Target, an IS30-family transposase or inactivated derivative from Eubacteriales (possibly one domain): MFYSSKYAHDEYRSVLVDSRVGINQTPESIQSMNDLLVPLIRDKHQSIGHIYATHAEKLGCSRRTLYSYINDCVFDIRNGDLRRSVRYKKRRKPTKARSKDRSYRQGHNYEDFQDYIKEHPDTNVVGMYCVEGKKGESKAILTFTFRNCNLMLMFLFEYQDQECVLEVFVWLETVLGQEAFKKLFPVILTDGDSEFSARKEMEEFCDGSKSTTVFYCDPYSFWQKGACEKNHEYIRYICPKDSSFTDLNDDKVRLMMNHINNEKRDSFNGHSPYELSLLLLDNKLHKALGLKAIEPDDVMLSPKLIK

Starting design, a 67-residue minibinder: DDDDDEIILEIIEKLYDDLIEAIEKLEKAIDNSDDGDDEDVIEQIVKLIIKINNLAYIIKHLIAALQ

Backbone model:
């Protein structure tokens, strides 16, 4: 425990900065970095990667050096303040009721999906899943994740059933038109939950022509879900596990969607799914859904976003 | 346009470096699995395989966007 005088502590820290960080790190530089990091990490719950994507020059050090400073207590930030991954180790059984009738999946299992992609290697894949709130509540969030850019669409369900899923498909088909819908959703990969069992209806436009092809993951096969598991972590930063969805509405879900999609990603060299989607997807999607840029310092993945 | 292509190439370079690193980590993790049935090592291998597949997939689509 440090009972040392403030002067001795400040002198020790100054010596560490001058000897370990290189020629240009001063106590003033350390204070400037601290003043930047504290509000973004503590108030906005931003990751180091997100902050570094836009503030690398102001930070003036490598990311490795920054973590070393945090470990050495150079800043007011501690390792406990850093955002952590959501753990999925305990998902050994289905989280939802199994469908009794499996005929809708004939020819559309995961092995069939792999065969299809082998024959159509340039096809983009869209993952479709539901995120539930508190047990016993009817509201849920339907998600679509574009595998080529990790962009996630989010739709609020009043009820987690086939009818609500089909209404989202009809809405998307209407606002995008058939041509854009077919380009954006050539293949959908989902799980065998009962709300997704209306396969033929999801695969057809109202005029009966083919809209998409739907495939189903194997039971208990979380590794087949790809980026969808990671995207659900971002939802849980805003809506922690077992939190109620009762107060959610379409405006709040759209706000969540835009903040999540504007999180800068290390895998994209400090770009976001939103930015990458502008390069890879039909921009009719962005207009139709109100997808827009959010200033990096304004991105907030915490419950405060939707209060 | 040319600015979009520069961004795409920048991302491809980053993803390619990440892909090589992930493959190296996978090789090391497989070597370590010879010590038996450590659930954490098996989980690491699965996560690395998923990461490698996702990186390769995105790189392919970025290259297609340049053409």
């Amino acid at each position: 425990m440090f009972y040392s005088s403030k002067y001795a502590h400040d002198e020790y820290r100054s010596v560490l900065v001058d000897s370990r960080v290189g020629i240009n790190q001063t106590p003033e530089s350390i204070q400037s970095m601290n003043d930047l990091l504290v509000p973004l990490i503590r108030d906005k719950h931003q990751s180091i990667g997100h902050i570094y994507a836009t503030h690398a020059e102001k930070l003036g050090c490598s990311r490795r050096t920054l973590y070393s400073y945090i470990n050495d207590c150079v800043f007011d930030i501690r390792n406990g303040d850093l955002r952590r991954s959501v753990r999925y180790k305990k998902r050994r059984k289905p989280t939802k009721a199994r469908s009794k009738d499996r005929s809708y999946r004939q020819g559309h299992n995961y092995e069939d999906f792999q065969d299809y992609i082998k024959e159509h290697p340039d096809t983009n894949v869209v993952g479709m899943y539901c995120v539930e709130g508190k047990k016993g509540e009817s509201k849920a969030i339907l998600t679509f994740t574009f595998r080529n850019c990790n962009l996630m669409l989010m739709f609020l369900f009043e009820y987690q059933d086939q009818e609500c899923v089909l209404e989202v498909f009809v809405w998307l088909e209407t606002v995008l038109g058939q041509e854009a819908f077919k380009k954006l959703f050539p293949v959908i990969l989902t799980d065998g939950d009962s709300e997704f069992s209306a396969r033929k209806e999801m695969e057809e436009f109202c005029d009966g022509s083919k809209s998409t092809t739907v495939f189903y993951c194997d039971p208990y096969s979380f590794w087949q879900k790809g980026a969808c598991e990671k995207n659900h972590e971002y939802i849980r930063y805003i809506c922690p596990k077992d939190s109620s969805f009762t107060d959610l509405n379409d405006d709040k879900v759209r706000l969540m969607m835009n903040h999540i999609n504007n999180e800068k990603r290390d895998s994209f060299n400090g770009h976001s799914p939103y930015e990458l989607s502008l390069l890879l997807l039909d921009n009719k999607l962005h207009k139709a859904l109100g997808l827009k840029a959010i200033e990096p310092d304004d991105v907030m993945l915490s419950p405060k976003l939707i209060k | 346009d040319d600015d979009d292509d520069e961004i795409i190439l920048e991302i491809i370079e980053k993803l390619y470096d990440d892909l090589i690193e992930a493959i190296e980590k996978l090789e090391k993790a497989i070597d370590n699995s010879d010590d038996g049935d450590d659930e954490d090592v098996i989980e690491q291998i699965v996560k690395l395989i998923i990461k490698i597949n996702n990186l390769a997939y995105i790189i392919k689509h970025l290259i297609a966007a340049l053409q």

The binder's first helix lies against target residues Ser267 to His271 and Leu279. Its second meets Trp223, Phe268, Leu280 and the loops bearing Pro121 to Val125, Arg147 and Asn148. All structures and binding effects here are computed, not measured. Replacements are always in the binder, and the residues they contact are the target's.

## Step 1

Binder Lys14 rests on Asn269, and Val46 grazes Phe222 and Trp223. Tyr57 packs against Val125, Arg147 and Asn148, hydrogen-bonding to Asn124 and the Thr123 and Val125 backbone. Could you tell me whether p.Lys14Leu/p.Val46Tyr/p.Tyr57Ser is likely to hurt the interaction?

Prediction: Yes, it likely hurts it badly. No reliable pose emerges. Losing the large ring is a plausible cause, though not isolated.

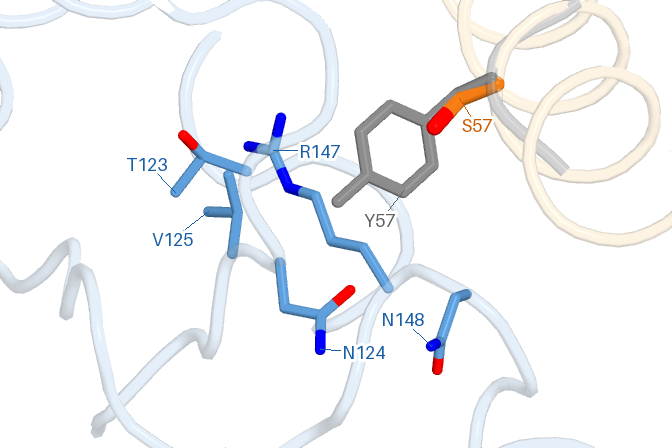
Replacement p.Tyr57Ser near target Val125 and Arg147, with the old side chain gray, the new orange and target residues blue. These views use one predicted model apiece and draw its polar contacts as dashes; some don't hold up in repeat predictions, and the text doesn't count them.

## Step 2

Binder Tyr57 sits between the loops, and Leu62 leans on Leu280. Is the interaction likely to be reinforced by p.Tyr57Phe/p.Leu62Ile?

Prediction: No, likely severely undermined. The binder cannot be placed confidently, so contacts cannot tell us whether the missing hydroxyl or isoleucine's branching matters.

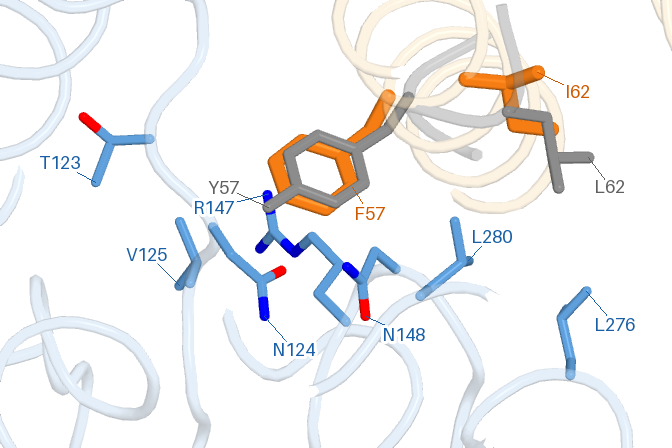
Replacements p.Tyr57Phe/p.Leu62Ile, overlaid on the earlier pose, near target Val125 and Leu280.

## Step 3

Binder Glu10 skims Asn269 and His271, Asp40 has no lasting partner, and Tyr57 bridges the loops. I'm worried p.Glu10Gln/p.Asp40Glu/p.Tyr57Glu might wreck binding. Should I be?

Prediction: Yes, binding is predicted to worsen. The pose is again uncertain. Glutamate may be a poor substitute for a flat ring, even near positive Arg147.

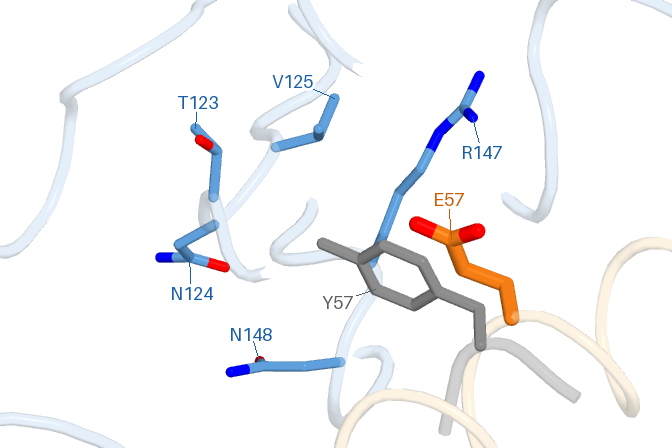
Replacement p.Tyr57Glu near target Asn124 and Arg147.

## Step 4

Binder Ile11 packs against Phe268 and His271. I need something at least as good as the best design so far, still the starting one. Does p.Ile11Val clear that bar?

Prediction: Yes, and surpasses it, so it is kept. Valine retains both partners and adds Leu276. Binder Ile7 and Ile8 reach Leu279, and Lys60 forms a salt bridge with Asp122, although Tyr57 loses its bond to Asn124. The smaller hydrophobic side chain probably lets the helix settle better.

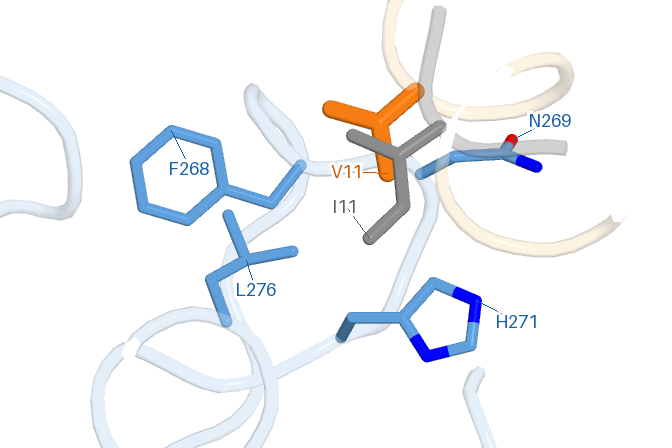
Replacement p.Ile11Val near target Phe268, His271 and Leu276.

## Step 5

Binder Lys47 has no steady partner, while Tyr57 still bonds to the Thr123 and Val125 backbone. Would you mind telling me whether p.Lys47Leu/p.Tyr57Phe is likely to hurt the interaction?

Prediction: No, it should actually help, and both replacements stay. Leu47 meets Tyr88, and Phe57 packs against Asn124, Val125, Arg147 and Asn148. Neither earns sole credit, but the hydroxyl is dispensable here. That casts suspicion on Ile62 in step 2, although the background differs.

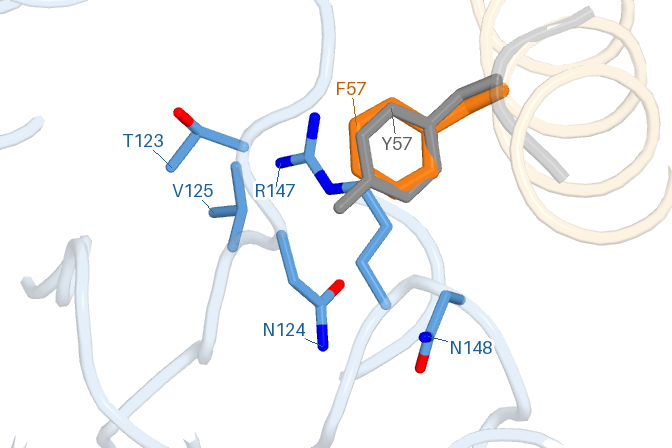
Replacement p.Tyr57Phe near target Asn124, Val125, Arg147 and Asn148.

## Step 6

Binder Glu10 brushes Asn269 and His271, and His61 lies against Asn124 and Asn148. Is the interaction likely to be reinforced by p.Glu10Gln/p.His61Gly?

Prediction: No, likely greatly undermined. Gln10 stays peripheral, Gly61 holds nothing, and binder Phe57 and Lys60 each lose a loop contact. Glycine is the likelier cause, since it removes a packing surface and tends to loosen helices.

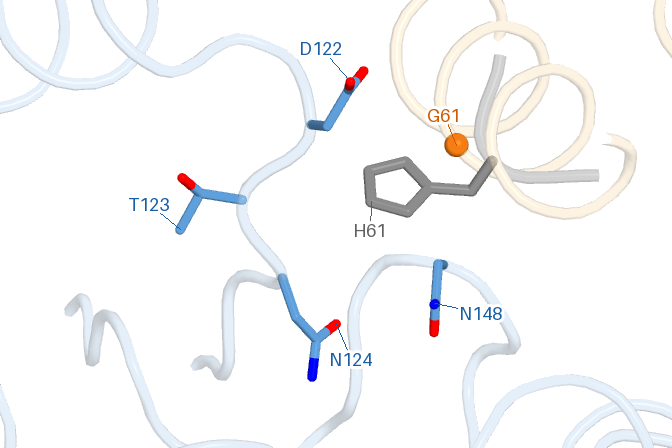
Replacement p.His61Gly near target Asn124 and Asn148.

## Step 7

Binder Ile50 rests on Trp223, and Phe57 spans the loops. I'm worried p.Ile50Thr/p.Phe57Val might wreck binding. Should I be?

Prediction: Yes, binding is predicted to worsen sharply. Thr50 only grazes Trp223, and Val57 only Arg147. Valine is hydrophobic but probably too short to replace the ring.

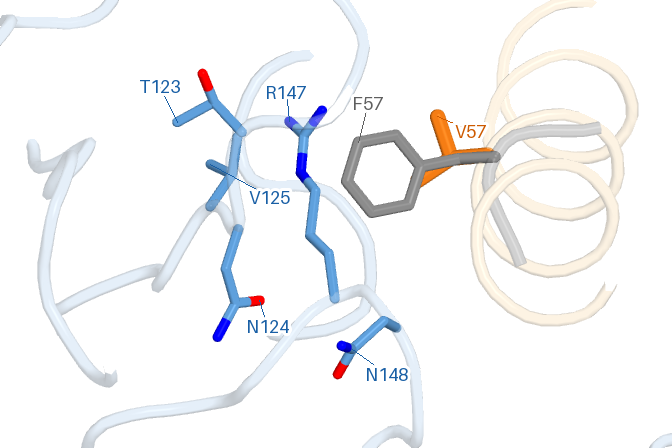
Replacement p.Phe57Val near target Val125 and Arg147.

## Step 8

Binder Ile8 touches Leu279, Lys14 lies along Ser267 and Asn269, and Lys60 engages Pro121 and Asp122. Does p.Ile8Val/p.Lys14Leu/p.Lys60Arg at least equal the best design so far?

Prediction: No, it falls far short. Leu14 keeps its partners, but Val8 scarcely reaches Leu279, and Arg60 retains only a bond to Pro121's backbone. Binder Ile7 and Val11 also lose leucine contacts, suggesting both helices grip less well.

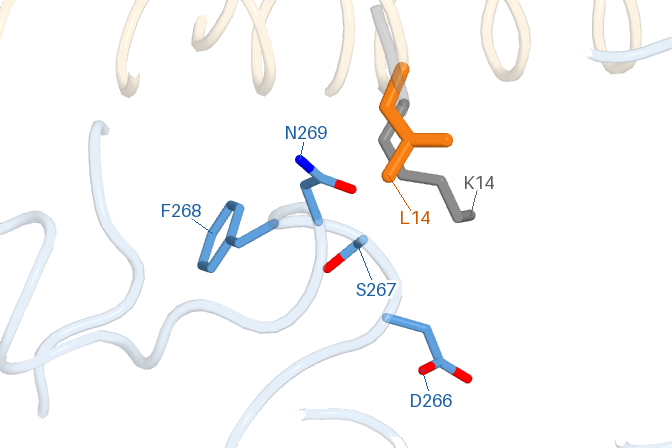
Replacement p.Lys14Leu near target Ser267 and Asn269.

## Step 9

Binder Phe57 packs between the loops, while Lys60 touches Pro121, bonds to its backbone and pairs with Asp122. Could you let me know whether p.Phe57His/p.Lys60Arg is likely to hurt the interaction?

Prediction: Yes, it likely hurts it. His57 bonds to Asn124 and keeps Arg147 and Asn148 but loses Val125. Arg60 keeps the salt bridge without the backbone bond. New hydrogen bonds, including some from binder His61, apparently cannot offset these losses.

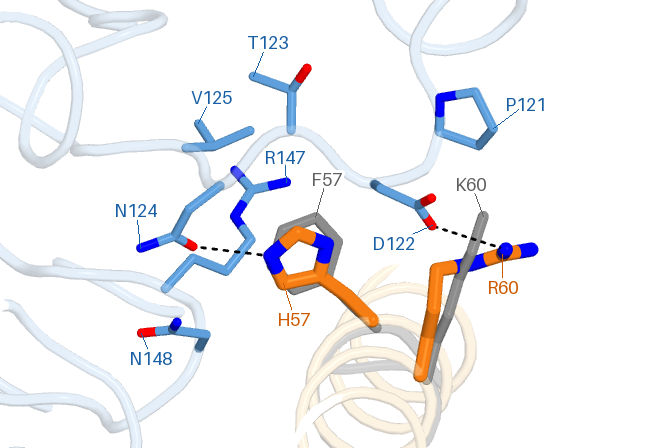
Replacements p.Phe57His/p.Lys60Arg near target Asp122, Asn124 and Val125.

## Step 10

Binder Val46 and Ile50 rest on Trp223, while Asn54 skims Gly226 and Ala227. Is the interaction likely to be reinforced by p.Val46His/p.Ile50Thr/p.Asn54Asp?

Prediction: Yes, likely reinforced, and all three carry forward. His46 stays against Trp223, and Thr50 bonds to its backbone. Asp54 forms a salt bridge with Arg147 and bonds to Ala227's backbone, while binder Glu43 and Leu47 gain Phe222. Well-matched polar partners probably help, though their shares are unknown. Thr50's fit here points toward Val57 as the problem in step 7.

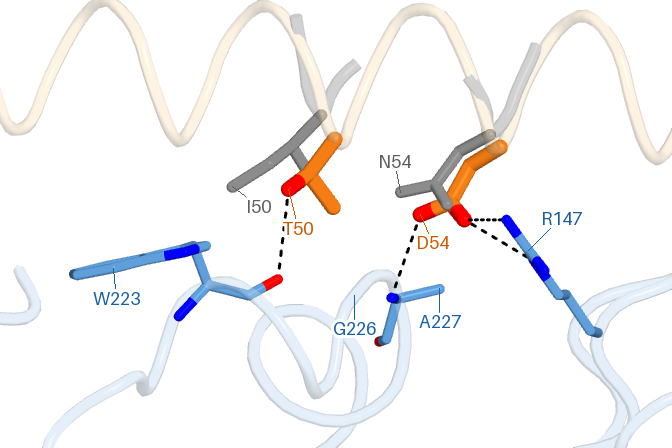
Replacements p.Asn54Asp/p.Ile50Thr near target Arg147, Trp223 and Ala227.

## Step 11

Binder Leu15 contacts Ser267 and Phe268, Glu43 contacts Lys90 and Phe222, and His46 contacts Trp223. I'm worried p.Leu15Phe/p.Glu43Pro/p.His46Trp might wreck binding. Should I be?

Prediction: Yes, expect much weaker binding. The larger rings find no new partners, Pro43 shifts to Trp223, and binder Ile58 loses Phe268. Proline may distort the helix, or the added bulk may crowd the interface.

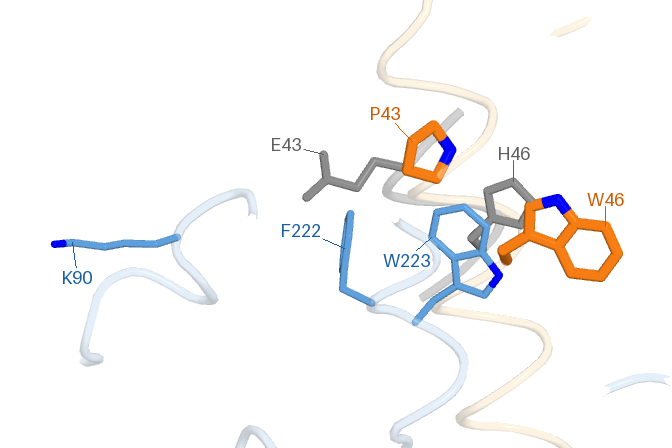
Replacements p.Glu43Pro/p.His46Trp near target Lys90, Phe222 and Trp223.

## Step 12

Binder Leu62 leans on Leu280. I need to match the best design so far. Does p.Leu62Phe clear that bar?

Prediction: No, it falls short. Phe62 adds Leu276, but binder Val11 loses that residue and His271, and Ile8 loses Leu279. The ring seems to nudge the first helix aside.

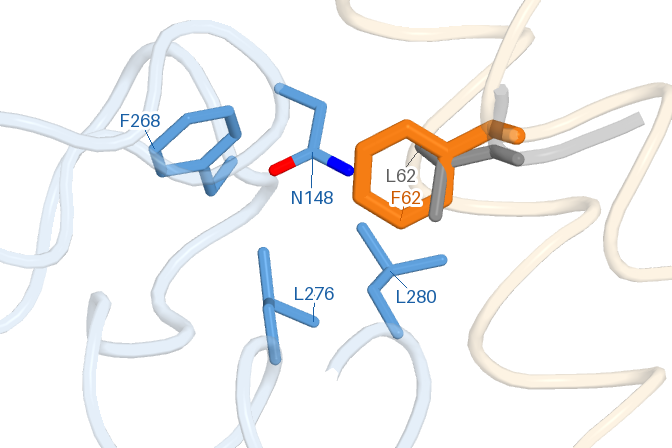
Replacement p.Leu62Phe near target Leu276 and Leu280.

## Step 13

Binder Val11 nestles among Phe268, His271 and Leu276, Phe57 spans the loops, and Lys60 bonds to Pro121's backbone. Could you say whether p.Val11Asn/p.Phe57Gln/p.Lys60Arg is likely to hurt the interaction?

Prediction: Yes, it likely hurts it greatly. Asn11 bonds to His271 but loses Leu276, Gln57 has only a bond to Thr123's backbone, and Arg60 stays on Pro121. Polar amides probably compensate poorly for hydrophobic packing at these spots.

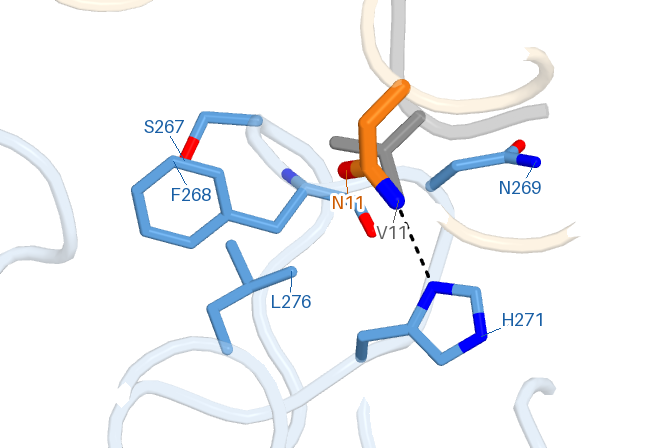
Replacement p.Val11Asn near target Phe268, His271 and Leu276.

## Step 14

Binder Glu10 only brushes Asn269 and His271. Is the interaction likely to be reinforced by p.Glu10Asp?

Prediction: No, likely left about as is, and the replacement is not kept. Asp10 hydrogen-bonds to both residues, perhaps for little gain because water competes at the interface's edge.

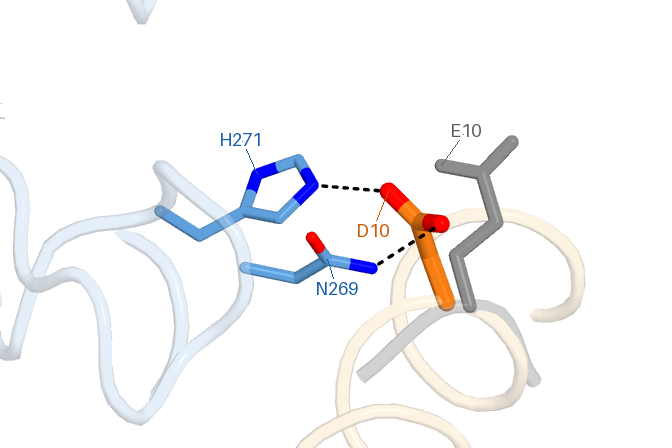
Replacement p.Glu10Asp near target Asn269 and His271.

## Step 15

Binder Val11 and Leu15 both press on Phe268 and nearby residues, and Lys60 bonds to Pro121's backbone. I'm worried p.Val11Ser/p.Leu15Ile/p.Lys60Leu might wreck binding. Should I be?

Prediction: Yes, binding is predicted to worsen greatly. No trustworthy pose remains to explain why, though small, polar serine would plausibly leave the hydrophobic patch underfilled.

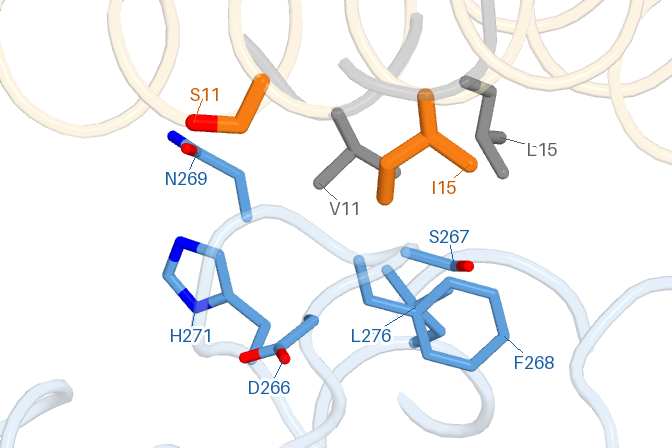
Replacements p.Val11Ser/p.Leu15Ile, overlaid on the earlier pose, near target Phe268 and Leu276.

## What the predictions favor

The best design comes from step 10 and carries p.Ile11Val/p.Val46His/p.Lys47Leu/p.Ile50Thr/p.Asn54Asp/p.Tyr57Phe. Its interface is confidently modelled, and its predicted binding is far better than the start's.

Final design: DDDDDEIILEVIEKLYDDLIEAIEKLEKAIDNSDDGDDEDVIEQIHLLITKINDLAFIIKHLIAALQ

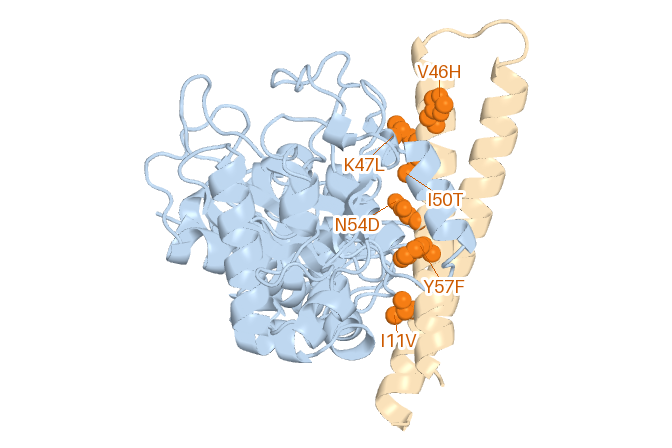
The final complex, with the target pale blue, the binder pale orange and changed side chains as orange spheres.

The predictions favor compact hydrophobic residues against the target's Phe268, Leu276, Leu279 and Leu280: binder Val11 and Leu62, which single replacements support, alongside Ile8, Leu15 and Ile58. At the loops they favor an aromatic ring at binder position 57, flanked by Lys60 and His61. Around target Phe222, Trp223 and Arg147, they favor His46 and Leu47 for packing, Thr50 for a backbone bond and acidic Asp54 for a salt bridge, all tested only in combination.

Extra bulk at binder position 62 is disfavored. So, judging from combined replacements, are polar residues at 11, small or strongly polar ones at 57, substitutes for Lys60, and glycine or proline in the second helix. Extra hydrogen bonds alone do not guarantee better predicted binding.